Reading a minibinder's interface with an archaeal acylphosphatase

A phenylalanine in a surface loop is the landmark of this site on an acylphosphatase from the DPANN group. Around it lie a glycine, an arginine, a tyrosine near the end of the chain, and a second loop carrying proline, isoleucine and phenylalanine. The binder is a helical protein of 82 residues. All structures and outcomes here come from computation, so they are plausible but unverified.

Target sequence: MAIKRVCMVLKGKVQGVFFRDFAKQNANKLGIVGYAKNLRNGDLEIVAQGEGGKVEEFMRLCKRGPIFAKVETVEANDEDIESEDEYEFFDIRYS

Starting binder: PSKAELMKIYLRKMLRSMPPEKLGPDDARDIRQFAPDLPKDTERWKEVKKKMNELASLIEKEDPALNDEIERVKQEIIALLA

Modelled complex:
């Protein structure tokens, strides 16, 4: 039951399709905290922290994306957790 | 269901999750980027697109005094999609 944190950078048609709202809704259902942020280069950054199995499920949902997205590439990296309290909810962050 | 019906369901759901006080320039950008993907072949969809661009313009002003108008325009779009 280990807590895991992953940073994903998603490439493709991932902005302008309400992806961050899709991510927030699914994160709330799965008990995931972190954030989703549109990057200036057109990519989407998602940090997800939670129970390892739930993080993996969340990652699968994001790789599929909302119905009008086209996720072409996902670069995912595990992150060290210095404090589990760094995130209290899943937030939409602005660029 | 048709692509247009899926679009209506999706857009209504997203708009209902957007209280005006939490909206900012990134949300307006998302709205403007989504508007060209709307169906183009009915007067209802043309009106939806027009109101989405109006909504984005209001949000871009970053003026809390406009929150009631933002909510009003948001609800008008939702009603057109009903």
């Amino acid at each position: 039951m280990a807590i895991k944190r992953v940073c994903m950078v998603l490439k493709g048609k991932v902005q302008g399709v309400f992806f961050r709202d899709f991510a927030k809704q699914n994160a709330n259902k799965l008990g995931i905290v972190g954030y989703a942020k549109n990057l200036r280069n057109g990519d989407l950054e998602i940090v997800a922290q939670g129970e390892g199995g739930k993080v993996e499920e969340f990652m699968r949902l994001c790789k599929r994306g909302p119905i009008f997205a086209k996720v072409e590439t996902v670069e995912a990296n595990d992150e060290d957790i210095e404090s589990e309290d760094e995130y209290e909810f899943f937030d939409i962050r602005y660029s | 269901p048709s692509k247009a019906e899926l679009m209506k369901i999706y857009l209504r759901k997203m708009l209902r999750s957007m209280p005006p006080e939490k909206l900012g320039p990134d949300d307006a950008r998302d709205i403007r980027q989504f508007a060209p993907d709307l169906p183009k072949d009915t007067e209802r969809w043309k009106e939806v697109k027009k109101k989405m661009n109006e909504l984005a313009s209001l949000i871009e002003k970053e003026d809390p005094a406009l929150n009631d108008e933002i909510e009003r325009v948001k609800q008008e779009i939702i009603a057109l999609l009903a």

The landmark is the target's Phe18, which the binder approaches with its first two helices. Each round mutates the baseline, meaning the best design so far, and is compared with it.

Round 1. What does L6E, in the binder's first helix, do?

Prediction: The variant matches the baseline in silico and is not adopted. Leucine and glutamate both rest against the target's Ile67, perhaps because the carbon stem of glutamate supplies enough nonpolar surface.

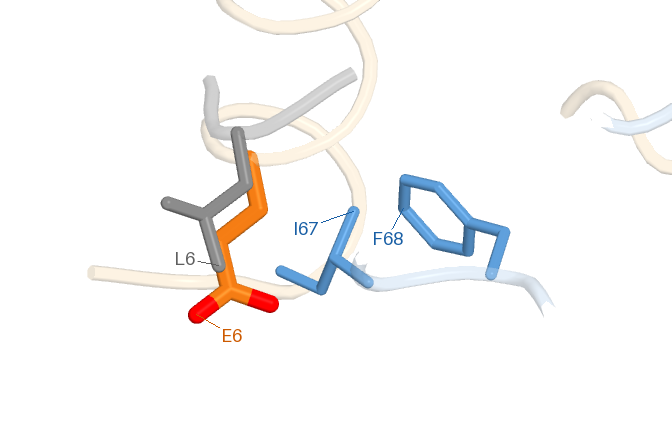
L6E beside the target's Ile67 and Phe68, with the old side chain in gray, the new in orange and target residues in blue. Here and below, any dashes link polar atoms that lie close in one sampled model; the text follows the consensus of the predictions, so the two can differ.

Round 2. How do M14I, G24R and D37E fare together?

Prediction: They outperform the baseline in silico, and all are carried forward. Ile14 keeps methionine's contacts with the target's Phe18 and Asp21, and Glu37 keeps the salt bridge to the target's Lys13. In the loop between the helices, Arg24 reaches the target's Tyr94, which glycine did not. That added contact may help, though the mutations are not separated.

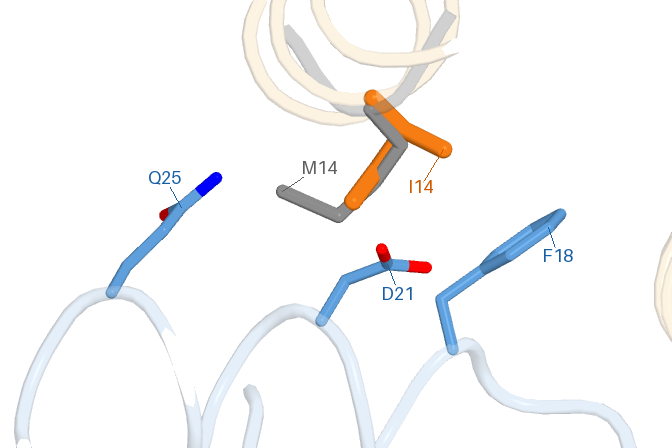
M14I with the target's Phe18, Asp21 and Gln25.

Round 3. The binder has its own Lys13, in the first helix. What follows from K13S?

Prediction: Serine outperforms lysine in silico and joins the baseline. The lysine hydrogen-bonded to the target's Gln25 but lay near the target's Lys29, another positive charge. Serine keeps the hydrogen bond and probably gains by removing the repulsion.

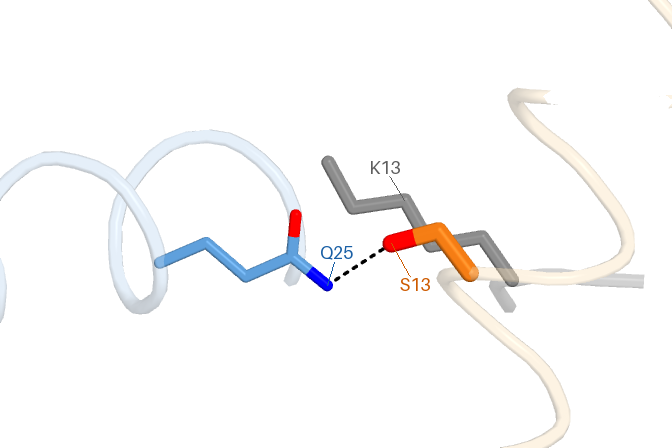
K13S with the target's Gln25.

Round 4. What happens with Y10N, R24L and D30R?

Prediction: This variant underperforms by a wide margin in silico and is dropped. It has no reliable modelled placement, so only the old contacts offer clues. Tyr10 lay against the target's Phe18, Pro66 and Ile67, Arg24 against Tyr94, and Asp30 formed a salt bridge with the target's Arg20. Losing the ring and bringing a positive charge toward Arg20 could both be costly.

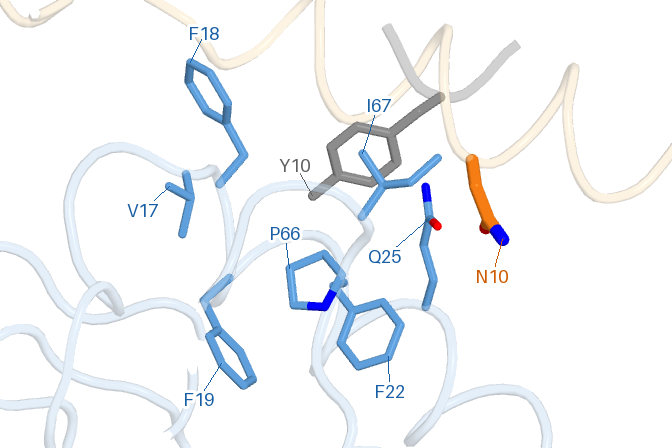
Y10N with the target's Val17, Phe18, Pro66, Ile67 and nearby residues.

Round 5. How does the pair S13E and R24G compare?

Prediction: In silico it underperforms, so the baseline stays. Glu13 only grazes the target's Gln25, where serine made a hydrogen bond, and Gly24 gives up the contact with Tyr94. Either loss could be responsible.

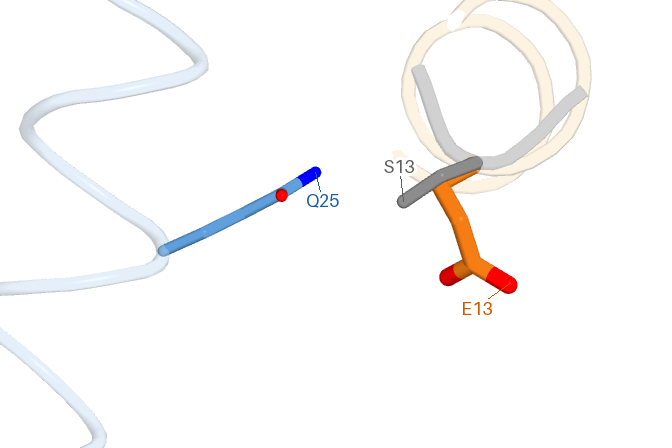
S13E with the target's Gln25.

Round 6. What is the effect of Y10L alone?

Prediction: Leucine underperforms tyrosine in silico and is rejected. Tyrosine hydrogen-bonded to the backbone of the target's Val17 and Phe18 while lying against Phe18, Pro66 and Ile67. Leucine merely brushes Ile67. Being hydrophobic seems insufficient here without the reach and flat face of a ring.

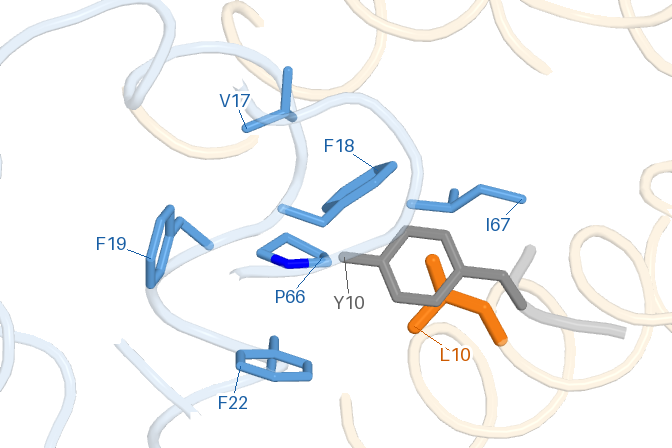
Y10L with the target's Val17, Phe18, Pro66, Ile67 and nearby residues.

Round 7. Where do S17E, K22F, R24V and F34Q leave the design?

Prediction: The set underperforms in silico and is discarded. Binder positions 17 and 22 stay marginal, and Val24 still meets the target's Tyr94. In the second helix, Gln34 keeps phenylalanine's contacts with the target's Val17 and Phe18 but loses Phe68. The binder's Asp27 also loses its hydrogen bond to Tyr94, and Glu37 its salt bridge. A polar group in a nonpolar patch is one plausible cause among several.

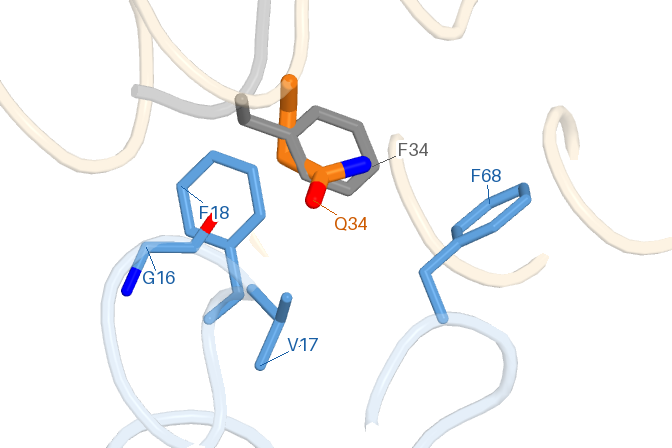
F34Q with the target's Gly16, Val17, Phe18 and Phe68.

Round 8. What comes of K3R, near the start of the first helix?

Prediction: The designs are about level in silico, and lysine stays. Both long, positive side chains lean on the target's Phe68, so the interface changes little.

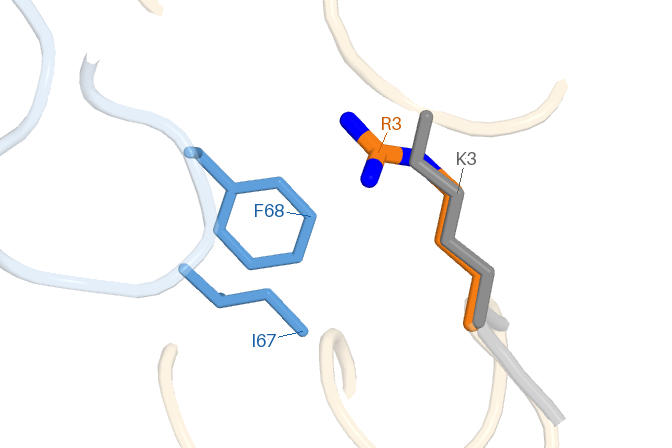
K3R with the target's Ile67 and Phe68.

Round 9. How about Y10F with M18Q and R29Q?

Prediction: There is no clear difference in silico, and none is kept. Phe10 gives up tyrosine's backbone hydrogen bonds yet still touches the target's Phe18, Pro66 and Ile67, suggesting that the ring matters more than the hydroxyl. The binder's Gln18 trades methionine's contact with Phe18 for a hydrogen bond to Tyr94. Position 29 has no lasting target contact in either form.

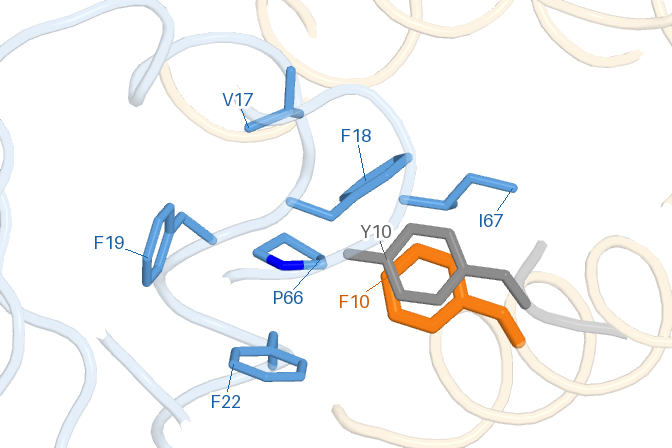
Y10F with the target's Val17, Phe18, Pro66, Ile67 and nearby residues.

Round 10. What do S13K, R24T and Q33M produce?

Prediction: The result underperforms the baseline in silico and is set aside. The restored lysine hardly reaches the target's Gln25. Thr24 hydrogen-bonds to Tyr94, but the binder's Asp27 loses its hold on that residue. Met33 lies along the target's Gln15 and Gly16 without glutamine's backbone hydrogen bond. Round 3 makes the lysine a likely contributor.

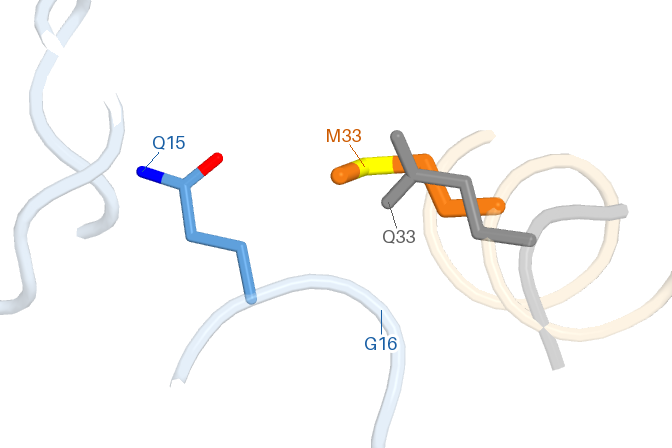
Q33M with the target's Gln15 and Gly16.

Round 11. What does R24M do by itself?

Prediction: Methionine ties with arginine in silico, leaving the baseline unchanged. Both lie against the target's Tyr94, which suggests that a long side chain serves here with or without a charge.

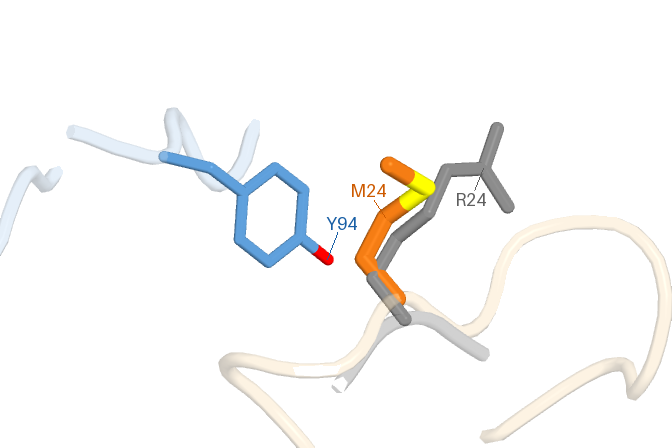
R24M with the target's Tyr94.

Round 12. How does a variant with S13E, I14Q and E37D perform?

Prediction: It underperforms in silico and goes no further. Glu13 loses the target's Gln25, and Gln14 keeps Phe18 but loses Asp21. Asp37 preserves the salt bridge to the target's Lys13, while the binder's Asp27 parts from Tyr94. The changes in the first helix look the likelier causes, though neither is isolated.

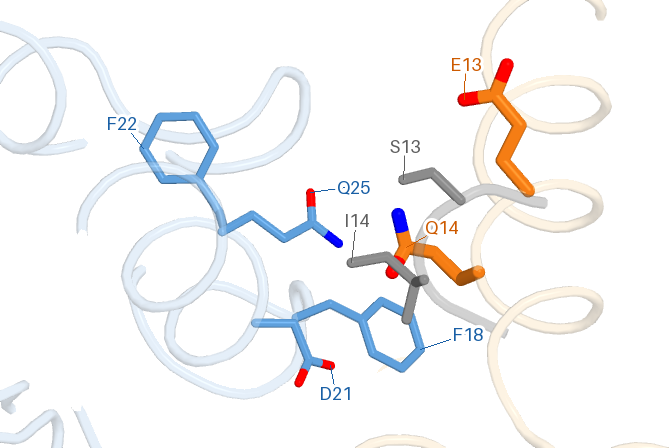
I14Q and S13E with the target's Phe18, Asp21, Phe22 and Gln25.

Round 13. What results from S13Q, I14Y, R24I and D26A?

Prediction: The variant underperforms severely in silico and is not retained. Its position on the target is too uncertain to read new contacts. Alanine cannot replace Asp26's salt bridge to the target's Arg20, and tyrosine may crowd the space Ile14 occupied beside Phe18 and Asp21. The former contacts with Gln25 and Tyr94 are also at stake, so no single cause can be assigned.

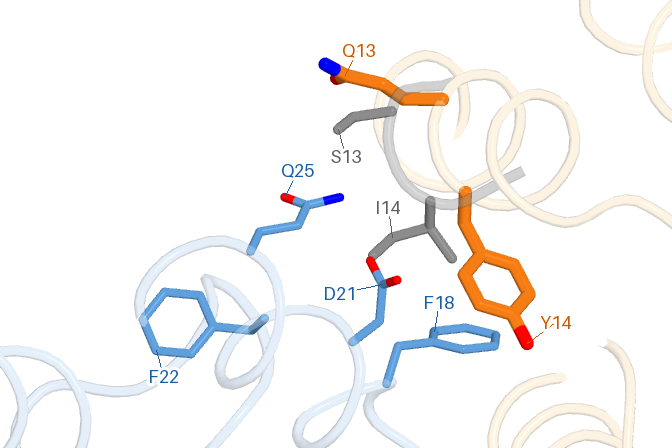
I14Y and S13Q with the target's Phe18, Asp21, Phe22 and Gln25.

Round 14. What is the outcome of K3R, Y10F, I31H and K61Q?

Prediction: Together they outperform in silico and become the baseline. Arg3 touches the target's Ile67 as well as Phe68. Phe10 loses the hydroxyl's hydrogen bonds and sits against Phe18, Phe22 and Pro66, while the binder's Asp30 gains hydrogen bonds to the backbone of Gly16 and Val17. His31 meets Phe18 as isoleucine did, and position 61, in the third helix, stays off the interface. Closer seating of Asp30 may help, but no one mutation can take the credit.

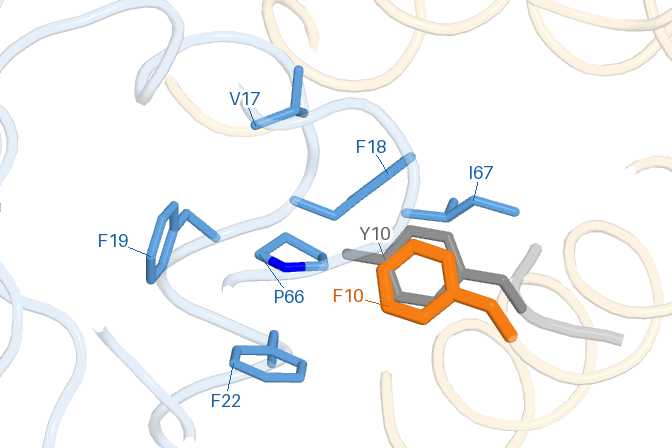
Y10F with the target's Val17, Phe18, Phe22, Pro66 and nearby residues.

Round 15. How do F10W and D30V affect the design?

Prediction: They underperform heavily in silico, and both are rejected. Trp10 touches the same target residues as phenylalanine. Val30 remains against Gly16 and Phe18 but loses the salt bridge to Arg20 and the hydrogen bonds to the backbone from Gly16 to Phe18. Backbone amides in a loop can cradle a carboxylate, and valine offers them no partner. This seems the likelier cause, although tryptophan's bulk may contribute.

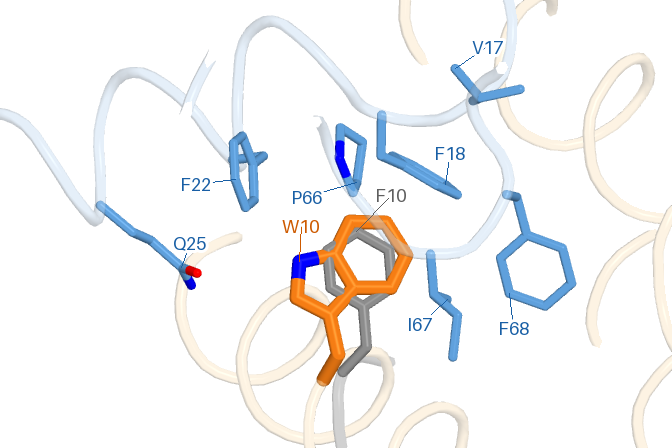
F10W with the target's Phe18, Phe22, Pro66 and nearby residues.

Round 16. What about S13L, D26N and D27S?

Prediction: In silico the trio underperforms by far and is dropped. No dependable arrangement of the complex emerges. Previously, Ser13 hydrogen-bonded to the target's Gln25, Asp26 paired with Arg20, and Asp27 hydrogen-bonded to Tyr94. Leucine has no polar side-chain group, asparagine lacks the charge, and serine is shorter, so several anchors may weaken at once.

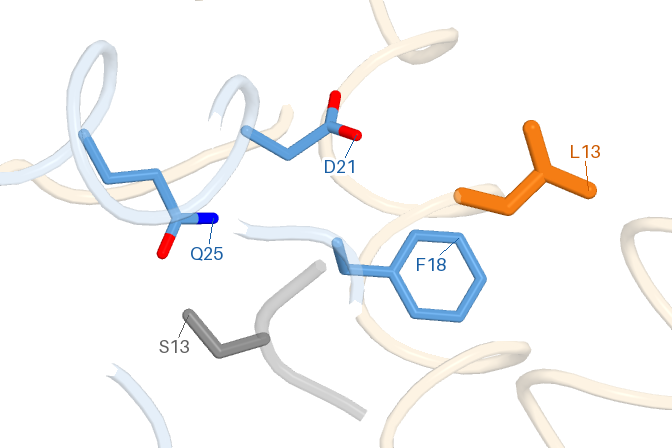
S13L, overlaid on the earlier design's pose, with the target's Phe18, Asp21 and Gln25.

Round 17. How does L6E fare when paired with E37M?

Prediction: The pair outperforms the baseline by a large margin in silico and is adopted. Glu6 rests on the target's Ile67, which leucine only skimmed in this baseline. Met37 gives up the salt bridge to the target's Lys13 but stays against Phe68, and the binder's Phe34 now reaches Ile67. A nonpolar side chain may suit Phe68 better than a carboxylate. L6E made little difference in round 1, which points toward E37M, although the background has since changed.

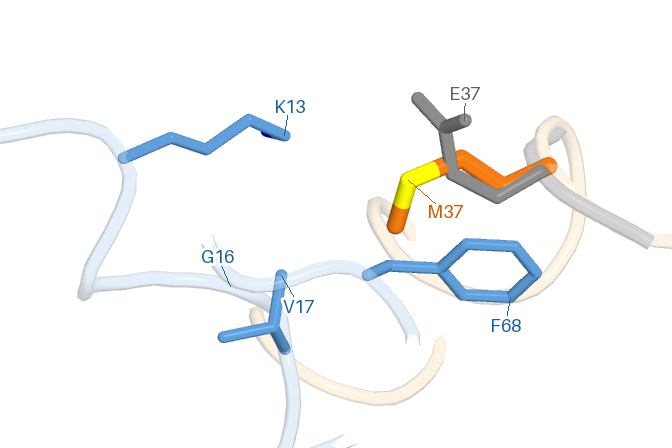
E37M with the target's Lys13, Gly16, Val17 and Phe68.

Round 18. What do M18Q, D26E and R29Q bring?

Prediction: This combination outperforms in silico and is kept. The binder's Gln18 exchanges contact with the target's Phe18 for a hydrogen bond to Asp21, and Gln29 finds a partner in Gln15. The longer Glu26 retains Arg20 and Tyr94 and adds a hydrogen bond to the backbone of Ser95. Both glutamines appeared in round 9 without a net gain, so the benefit may depend on Glu26 or on the intervening changes.

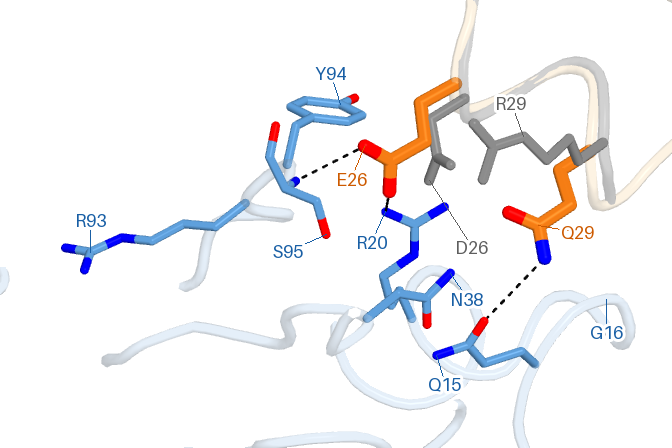
D26E and R29Q with the target's Gln15, Arg20, Tyr94, Ser95 and nearby residues.

The round 18 design is the best overall. It far outperforms the starting binder in silico, and its interface is predicted with confidence.

Final binder: PSRAEEMKIFLRSILRSQPPEKLRPEDAQDHRQFAPMLPKDTERWKEVKKKMNELASLIEQEDPALNDEIERVKQEIIALLA

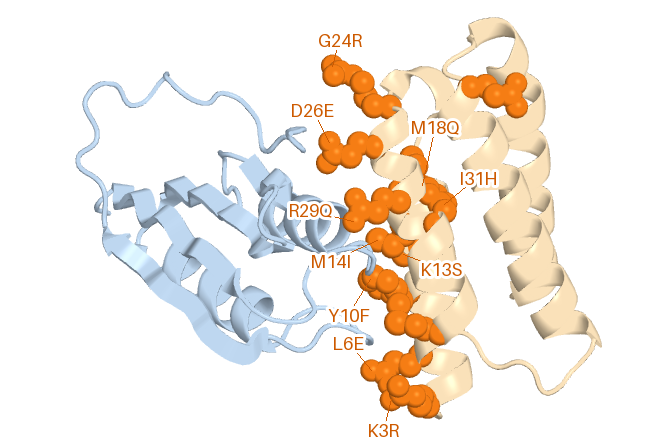
The whole final complex, with the target in pale blue, the binder in pale orange and side chains that differ from the start as orange spheres.

The predictions favor a binder that surrounds the target's Phe18 and covers the neighboring Pro66, Ile67 and Phe68 with mostly nonpolar side chains. That means phenylalanine or tyrosine at binder position 10, isoleucine at 14, phenylalanine at 34 and methionine at 37, where the salt bridge appears dispensable. They also favor acidic residues facing the target's Arg20: Asp30, which engages the loop backbone too, and Glu26. The target's Tyr94 is served by Asp27 and a long side chain at 24, either arginine or methionine, and its Gln25 by a small serine at 13.

The clearest things to avoid are leucine at binder position 10 and lysine at 13. Removing the acids at 26 or 30 accompanies the largest predicted setbacks, and glutamine at 14 or 34 appears only in underperforming designs, though these changes always come alongside other mutations.